# A nanobody against a YCII-related domain

The nanobody covered a mixed surface on the YCII-related domain-containing protein from Enterobacterales: a helical face with charged and aliphatic side chains, a tyrosine and a proline on strands, and an acidic loop.

Target sequence: MLYAITLYYTSPKDELEKSIDAHKKWLADNIKKGNVIFAGPLDDGTGGFILAYGLDSADMEDILAEDPFINLGLVKTEIKTIEPGICSSHFYSEWAGNAKAL

Starting nanobody: ELQLVESGGGLVQAGGSLTVSCAASGRNIDFWSLGWSRQAPGKERELVAVIGASGSTDYADTVKGRFTISRDNAKNTLYLQMNSLKPEDTAMYYCAAELLGSFGNVYWGQGTQVTVSG

This is the structural model for those sequences.
């Protein structure tokens, strides 16, 4: 399964700034572990987006609970679980599940 | 696309004051960390001052007490007030901006020249 995760900032900017380095470290660690495919700030500055991969939604929730932004209640989290349907032939096949590569 | 344009540079006598400005366009700067860097001829660019999205500030030791960084998010503008200017402050001054949560993607202006004589 793929997970489209949007984090919306709900806390004062100074609280976000205190935790941003720890949040970035959590992202980098999970990219290296293969749990996160892609992450970046939203272009309008209102939050961030994470594309994640996992076989079990309960494990994904446990991984997300370790994010300092989520753990400290600094963001509102929206998660959409996606059955991969179609992908580019350049998209790594392990993340694509049963998607048709074109 | 964020664009940054510096202005307000010029010639000033030692001991004088000058304000440089940076106008941002294309995006609002509300969640951006902003800063000023400077480069003198034959030297590496050095960080002068930063102001976080929260308004928190930090300064290079060489300018502490003389320079003040500020931001006006409603005008989408960054300022550097420079007091007690020294010949050593002569440089091209660049504004810089980084979106909160980016991994070191910094936008730069073209610079404004500050020259301190005497």
């Amino acid at each position: 399964m793929l997970y489209a995760i949007t984090l919306y900032y709900t806390s004062p900017k100074d609280e976000l700034e205190k935790s941003i380095d720890a949040h970035k470290k959590w992202l980098a660690d999970n990219i290296k572990k293969g749990n996160v495919i892609f992450a970046g700030p939203l272009d309008d500055g209102t939050g961030g987006f994470i594309l994640a991969y996992g076989l079990d939604s309960a494990d994904m929730e446990d991984i997300l609970a370790e994010d300092p932004f989520i753990n400290l209640g600094l963001v509102k989290t929206e998660i959409k679980t996606i059955e991969p349907g179609i992908c580019s032939s350049h998209f790594y096949s392990e993340w694509a599940g049963n998607a048709k590569a074109l | 696309e964020l664009q940054l344009v510096e202005s307000g540079g010029g010639l000033v006598q030692a001991g004088g004051s000058l304000t440089v400005s940076c106008a941002a366009s294309g995006r609002n700067i509300d969640f951006w960390s902003l800063g000023w860097s400077r480069q003198a001829p034959g030297k590496e660019r050095e960080l002068v001052a930063v102001i976080g999205a929260s308004g928190s500030t930090d300064y290079a030791d060489t300018v502490k007490g003389r320079f003040t960084i500020s931001r006006d998010n409603a005008k989408n503008t960054l300022y550097l007030q420079m007091n007690s200017l020294k010949p050593e402050d002569t440089a091209m001054y660049y504004c810089a901006a980084e979106l909160l949560g980016s991994f070191g993607n910094v936008y730069w202006g073209q610079g404004t020249q500050v020259t301190v004589s005497g």

All structures and binding outcomes here were computed, and none was measured. Numbering is sequential along each chain and follows no antibody scheme.

## The acidic loop and neighbouring strands

The first variant changed R to H at position 27 in CDR1 and L to M at position 99 in CDR3. R27 had formed a salt bridge with target D43, and L99 had rested on target P41. The pair was expected to strengthen the complex and became the incumbent, the design carried forward. H27 hydrogen-bonded to the backbone of target D43 and lay against D43 and D44, while M99 reached target G45 as well as P41. Broader coverage of the loop may have helped, though neither edit was isolated.

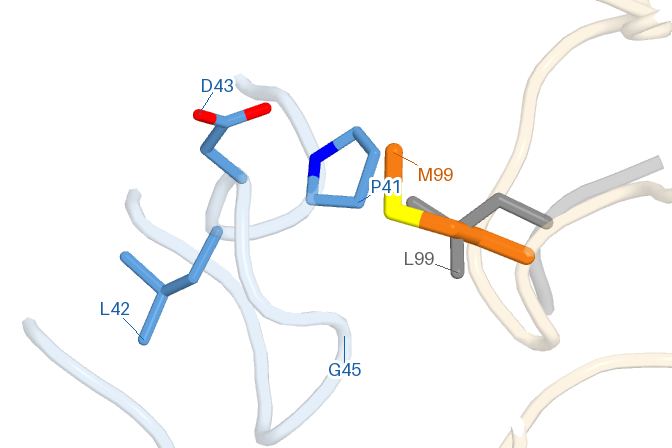
L to M at position 99 near target P41, D43 and G45, with the old side chain gray, the new one orange and target residues blue. Here and below, any dashes link polar atoms that lie close in one sampled model; some don't hold up in repeat predictions, and the text doesn't count them.

Next came F to V at position 31, M to A at 99 and L to W at 100. F31 and L100 had both contacted target Y9 and L16, and M99 target P41 and G45. Predicted affinity fell far below the incumbent's. No reliable pose emerged, but shrinking two side chains while enlarging a third plausibly spoiled the hydrophobic fit.

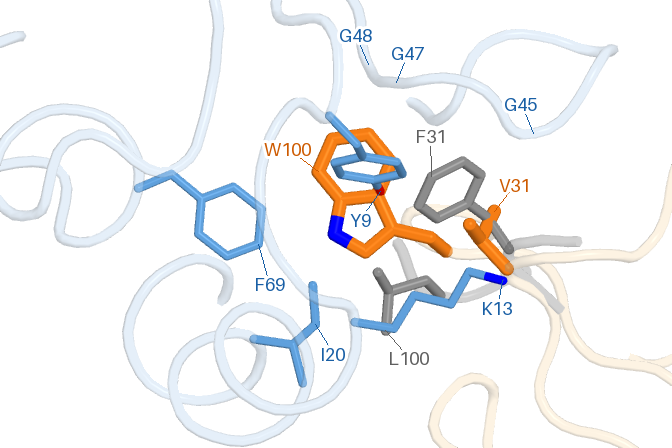
L to W at position 100 and F to V at 31, overlaid on the incumbent's pose near target Y9, K13 and I20.

## CDR2 and the hydrophobic centre

G to T at position 52 replaced a CDR2 glycine that grazed target E17. The affinity prediction went up, and this variant became the incumbent. T52 also only grazed E17, so the contacts did not explain the gain. A side chain may have steadied CDR2.

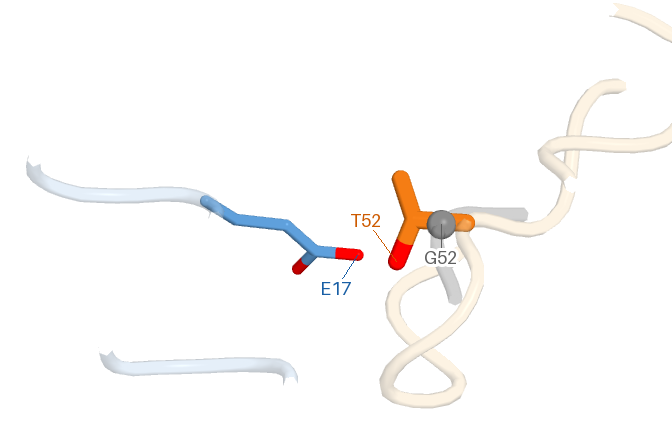
G to T at position 52 beside target E17.

L to H at position 100 altered the leucine lying against target Y9, L16 and E17. With histidine in place, modelled engagement was far worse than the incumbent's. There was no dependable pose, and a polar ring probably suited this largely greasy patch poorly.

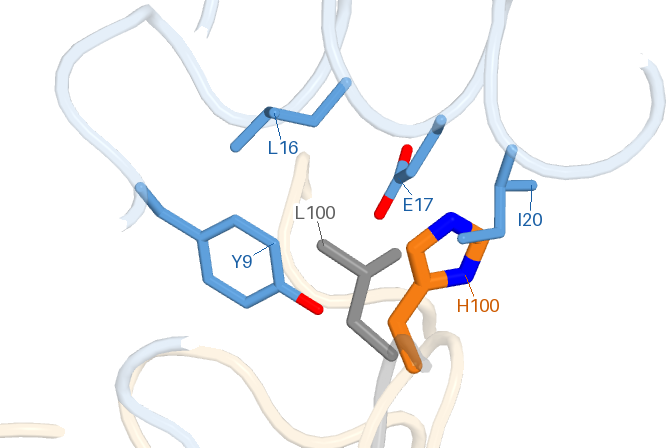
L to H at position 100, overlaid on the incumbent's pose near target Y9, L16 and E17.

F to I at position 31 removed the ring touching target Y9, K13 and L16. Modelling indicated severely impaired binding, without a convincing pose. Isoleucine is also hydrophobic, so the ring's reach or flatness likely mattered.

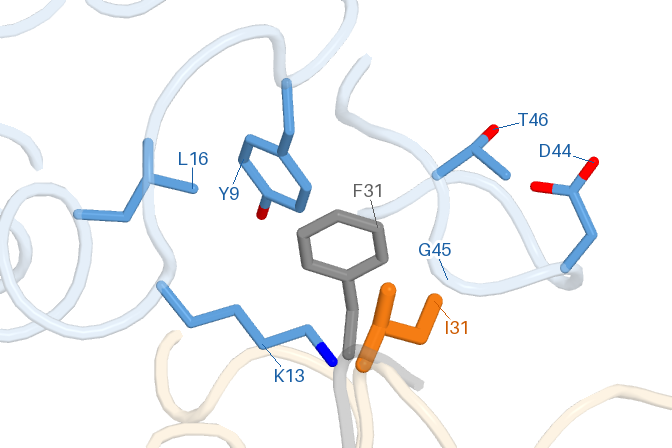
F to I at position 31, overlaid on the incumbent's pose near target Y9, K13 and L16.

## From the loop to the helical face

Another variant combined H to R at position 27, W to Y at 32 and M to L at 99. H27 had contacted target D43 and D44, W32 had brushed that loop, and M99 had covered target P41, D43 and G45. The complex was predicted to form about as readily, and the incumbent stayed. R27 scarcely reached the loop, Y32 made no lasting contact and L99 kept only target P41. A new hydrogen bond from binder T52 to target E17 may have compensated.

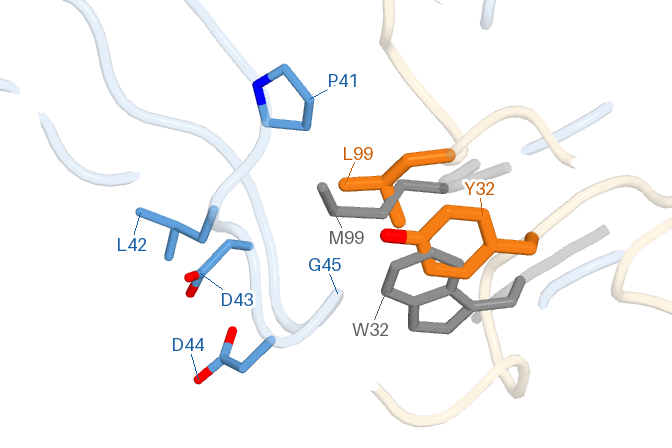
M to L at position 99 and W to Y at 32, along target P41 to G45.

H to Y at position 27 came with S to N at 54. H27 had held the backbone of target D43, while S54 had touched target K13 and D14 and hydrogen-bonded to E17. These edits were expected to weaken the complex greatly. No trustworthy pose remained. Asparagine might have disrupted serine's close polar fit, but the tyrosine could equally have been responsible.

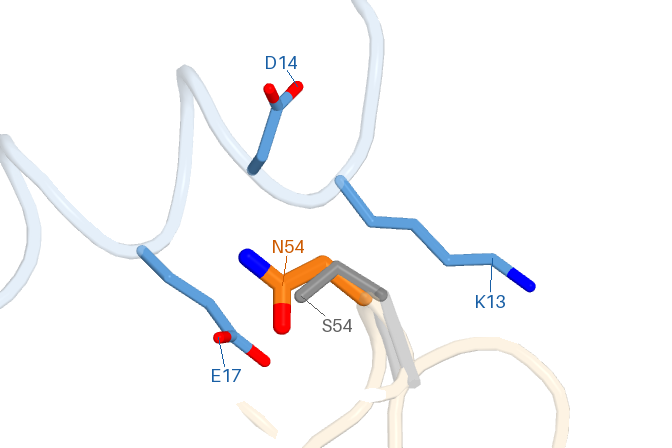
S to N at position 54 near target K13, D14 and E17.

M to H at position 99 and L to I at 100 changed neighbours that had covered target P41, D43 and G45, and target Y9, L16 and E17, respectively. Compared with the incumbent, they were predicted to reduce affinity sharply. H99 touched target Y9 and P41 but left the loop, while I100 added target I20. Placing a polar ring against nonpolar side chains may have been costly.

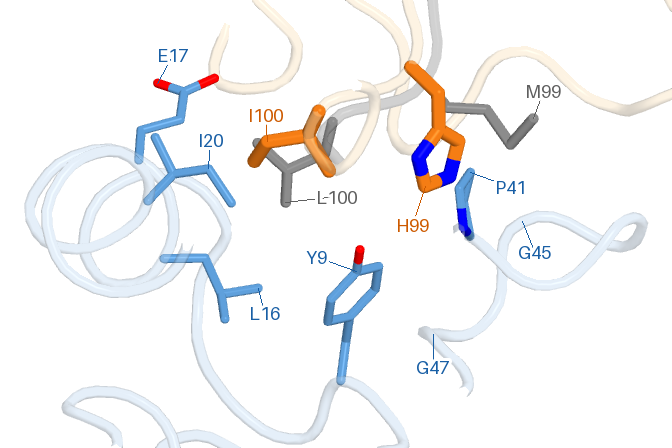
M to H at position 99 and L to I at 100, near target Y9, L16, I20 and P41.

T to R at position 52 put a positive charge where threonine had skimmed target E17. Predicted affinity was essentially flat, so T52 stayed. R52 leaned on the glutamate without forming a salt bridge, which may explain why the charge brought no benefit.

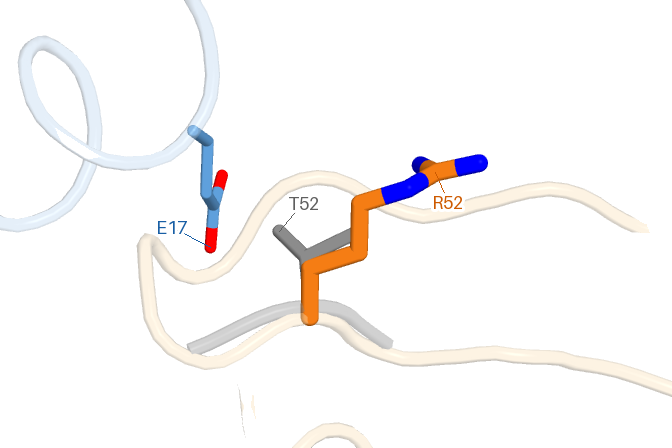
T to R at position 52 beside target E17.

## CDR3 and the flanking contacts

L to N at position 100 substituted an amide for the leucine against target Y9, L16 and E17. With it in place, the target was predicted to be engaged far worse than by the incumbent. The pose was unresolved. Asparagine is close to leucine in size, making polarity the likely problem.

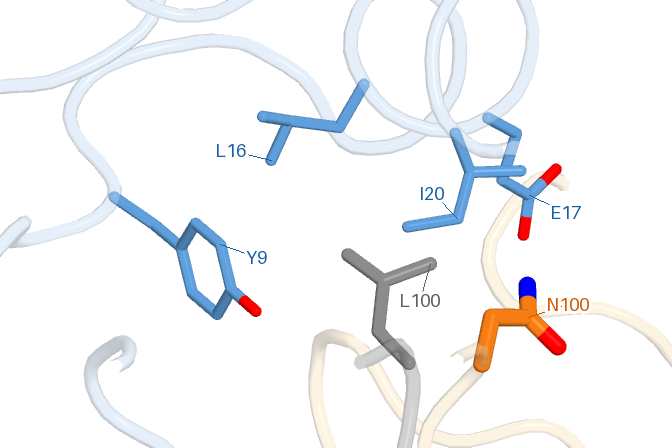
L to N at position 100 near target Y9, L16, E17 and I20.

G to Y at position 101 added a ring where glycine had lightly touched target Y9, I20, K24 and P41. The model returned greatly impaired binding. Yet Y101 contacted target H23, L27, G40, P41 and G48. Binder H27 and M99 lost contacts with target D44 and G45, respectively, suggesting that the bulk shifted the binder or strained CDR3.

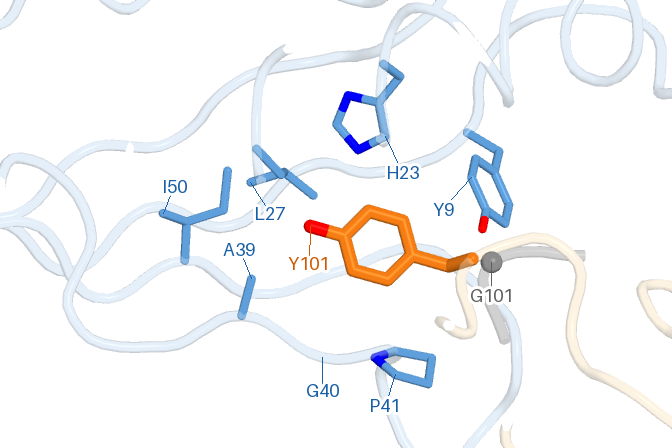
G to Y at position 101 among target H23, L27, G40 and P41.

H to K at position 27, G to F at 101 and S to D at 102 came together. H27 had held the acidic loop, G101 had skimmed the surface around target I20, and S102 had made a backbone hydrogen bond with target K24. The complex was computed to form far less readily, with no credible pose. Bulk at position 101 was again a suspect, though not isolated here.

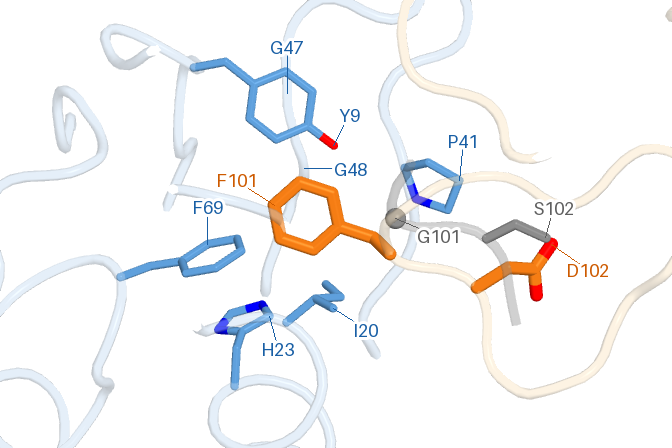
G to F at position 101 and S to D at 102, near target Y9, I20, H23 and P41.

L to I at position 100 then appeared alone, reshaping the contact with target Y9, L16 and E17. It was expected to leave the complex about as strong, and leucine stayed. I100 kept only target Y9, while binder F103 gained target P41. An aliphatic side chain of this size apparently sufficed, which implicated H99 in the earlier paired loss.

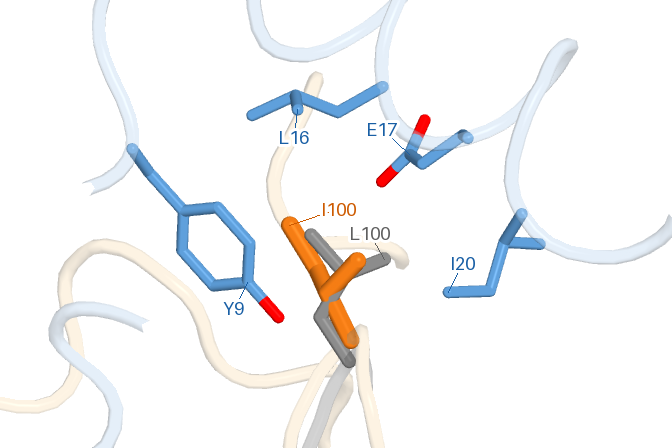
L to I at position 100 near target Y9, L16, E17 and I20.

F to Y at position 31 was combined with M to L at 99 and F to W at 103. F31 had touched target Y9, K13 and L16, M99 target P41 and the loop, and F103 target K24. The combination was predicted to enhance affinity and became the incumbent. Y31 contacted target Y9, K13 and G45, L99 kept target P41, and W103 spanned target K24 and L27. The larger aromatics may have fitted better, but no single edit could be credited.

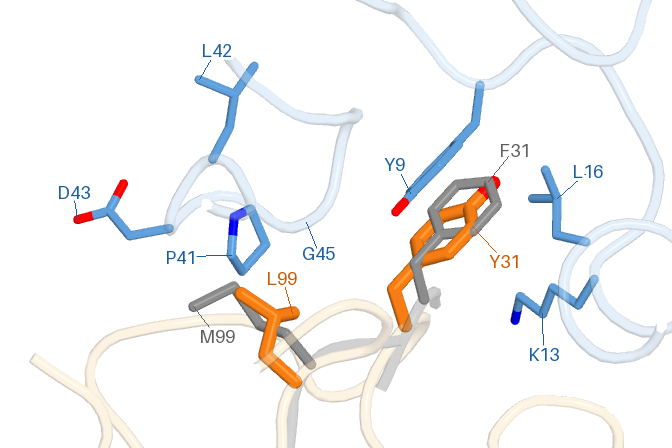
F to Y at position 31 and M to L at 99, near target Y9, K13, P41 and G45.

S to T at position 102 added a methyl group to the residue making a backbone hydrogen bond with target K24. Predicted affinity went steeply down. T102 kept that bond and also touched target P41, so the contacts did not account for the loss. Branching may have disfavoured the loop's conformation.

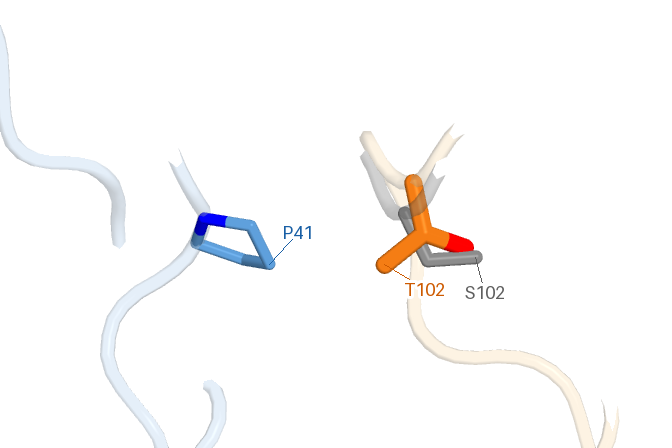
S to T at position 102 beside target P41.

H to N at position 27 and T to Y at 52 replaced residues that had held target D43 and grazed target E17, respectively. With both in place, modelled engagement roughly matched that of the incumbent, which was retained. N27 preserved the hydrogen bond to the target D43 backbone, perhaps the useful part of that contact, and Y52 remained peripheral.

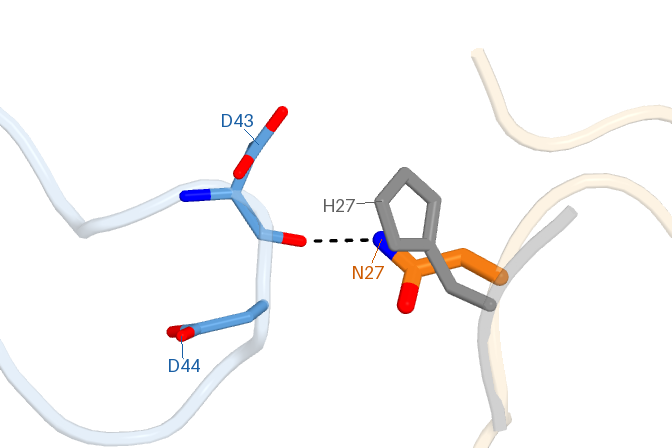
H to N at position 27 near target D43 and D44.

## The whole interface

The best design differed from the start by H27, Y31, T52 and W103, with position 99 back at leucine, and was predicted to bind far better. Its modelled interface was moderately confident.

Best design: ELQLVESGGGLVQAGGSLTVSCAASGHNIDYWSLGWSRQAPGKERELVAVITASGSTDYADTVKGRFTISRDNAKNTLYLQMNSLKPEDTAMYYCAAELLGSWGNVYWGQGTQVTVSG

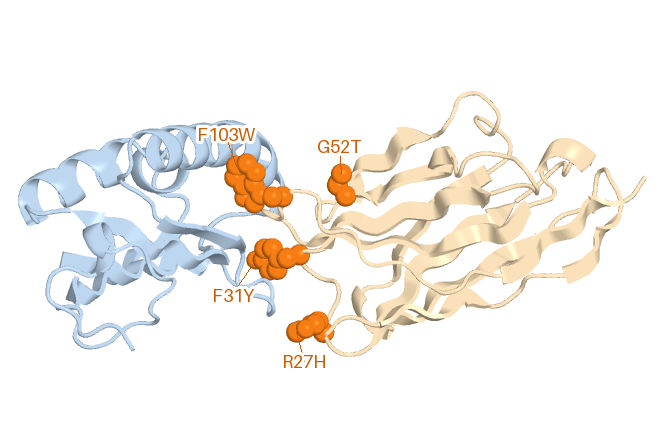
The final complex, with the target pale blue, the binder pale orange and side chains that differ from the start as orange spheres.

The predictions favored a centre built around target Y9: an aromatic at binder position 31, leucine or isoleucine at 100, and leucine or methionine at 99 against target P41. They disfavored isoleucine at 31, polar residues at 100 and probably histidine at 99. Binder G101 and S102 were best left small, since larger replacements lowered predicted binding even when they added contacts.

Around that centre, the favored design hydrogen-bonded to the target D43 backbone through position 27, to target K13 through D30, and to target E17 through A53 and S54. It also laid an aromatic at 103 over target K24 and L27. At binder position 52, the predictions preferred threonine to glycine and tolerated larger side chains.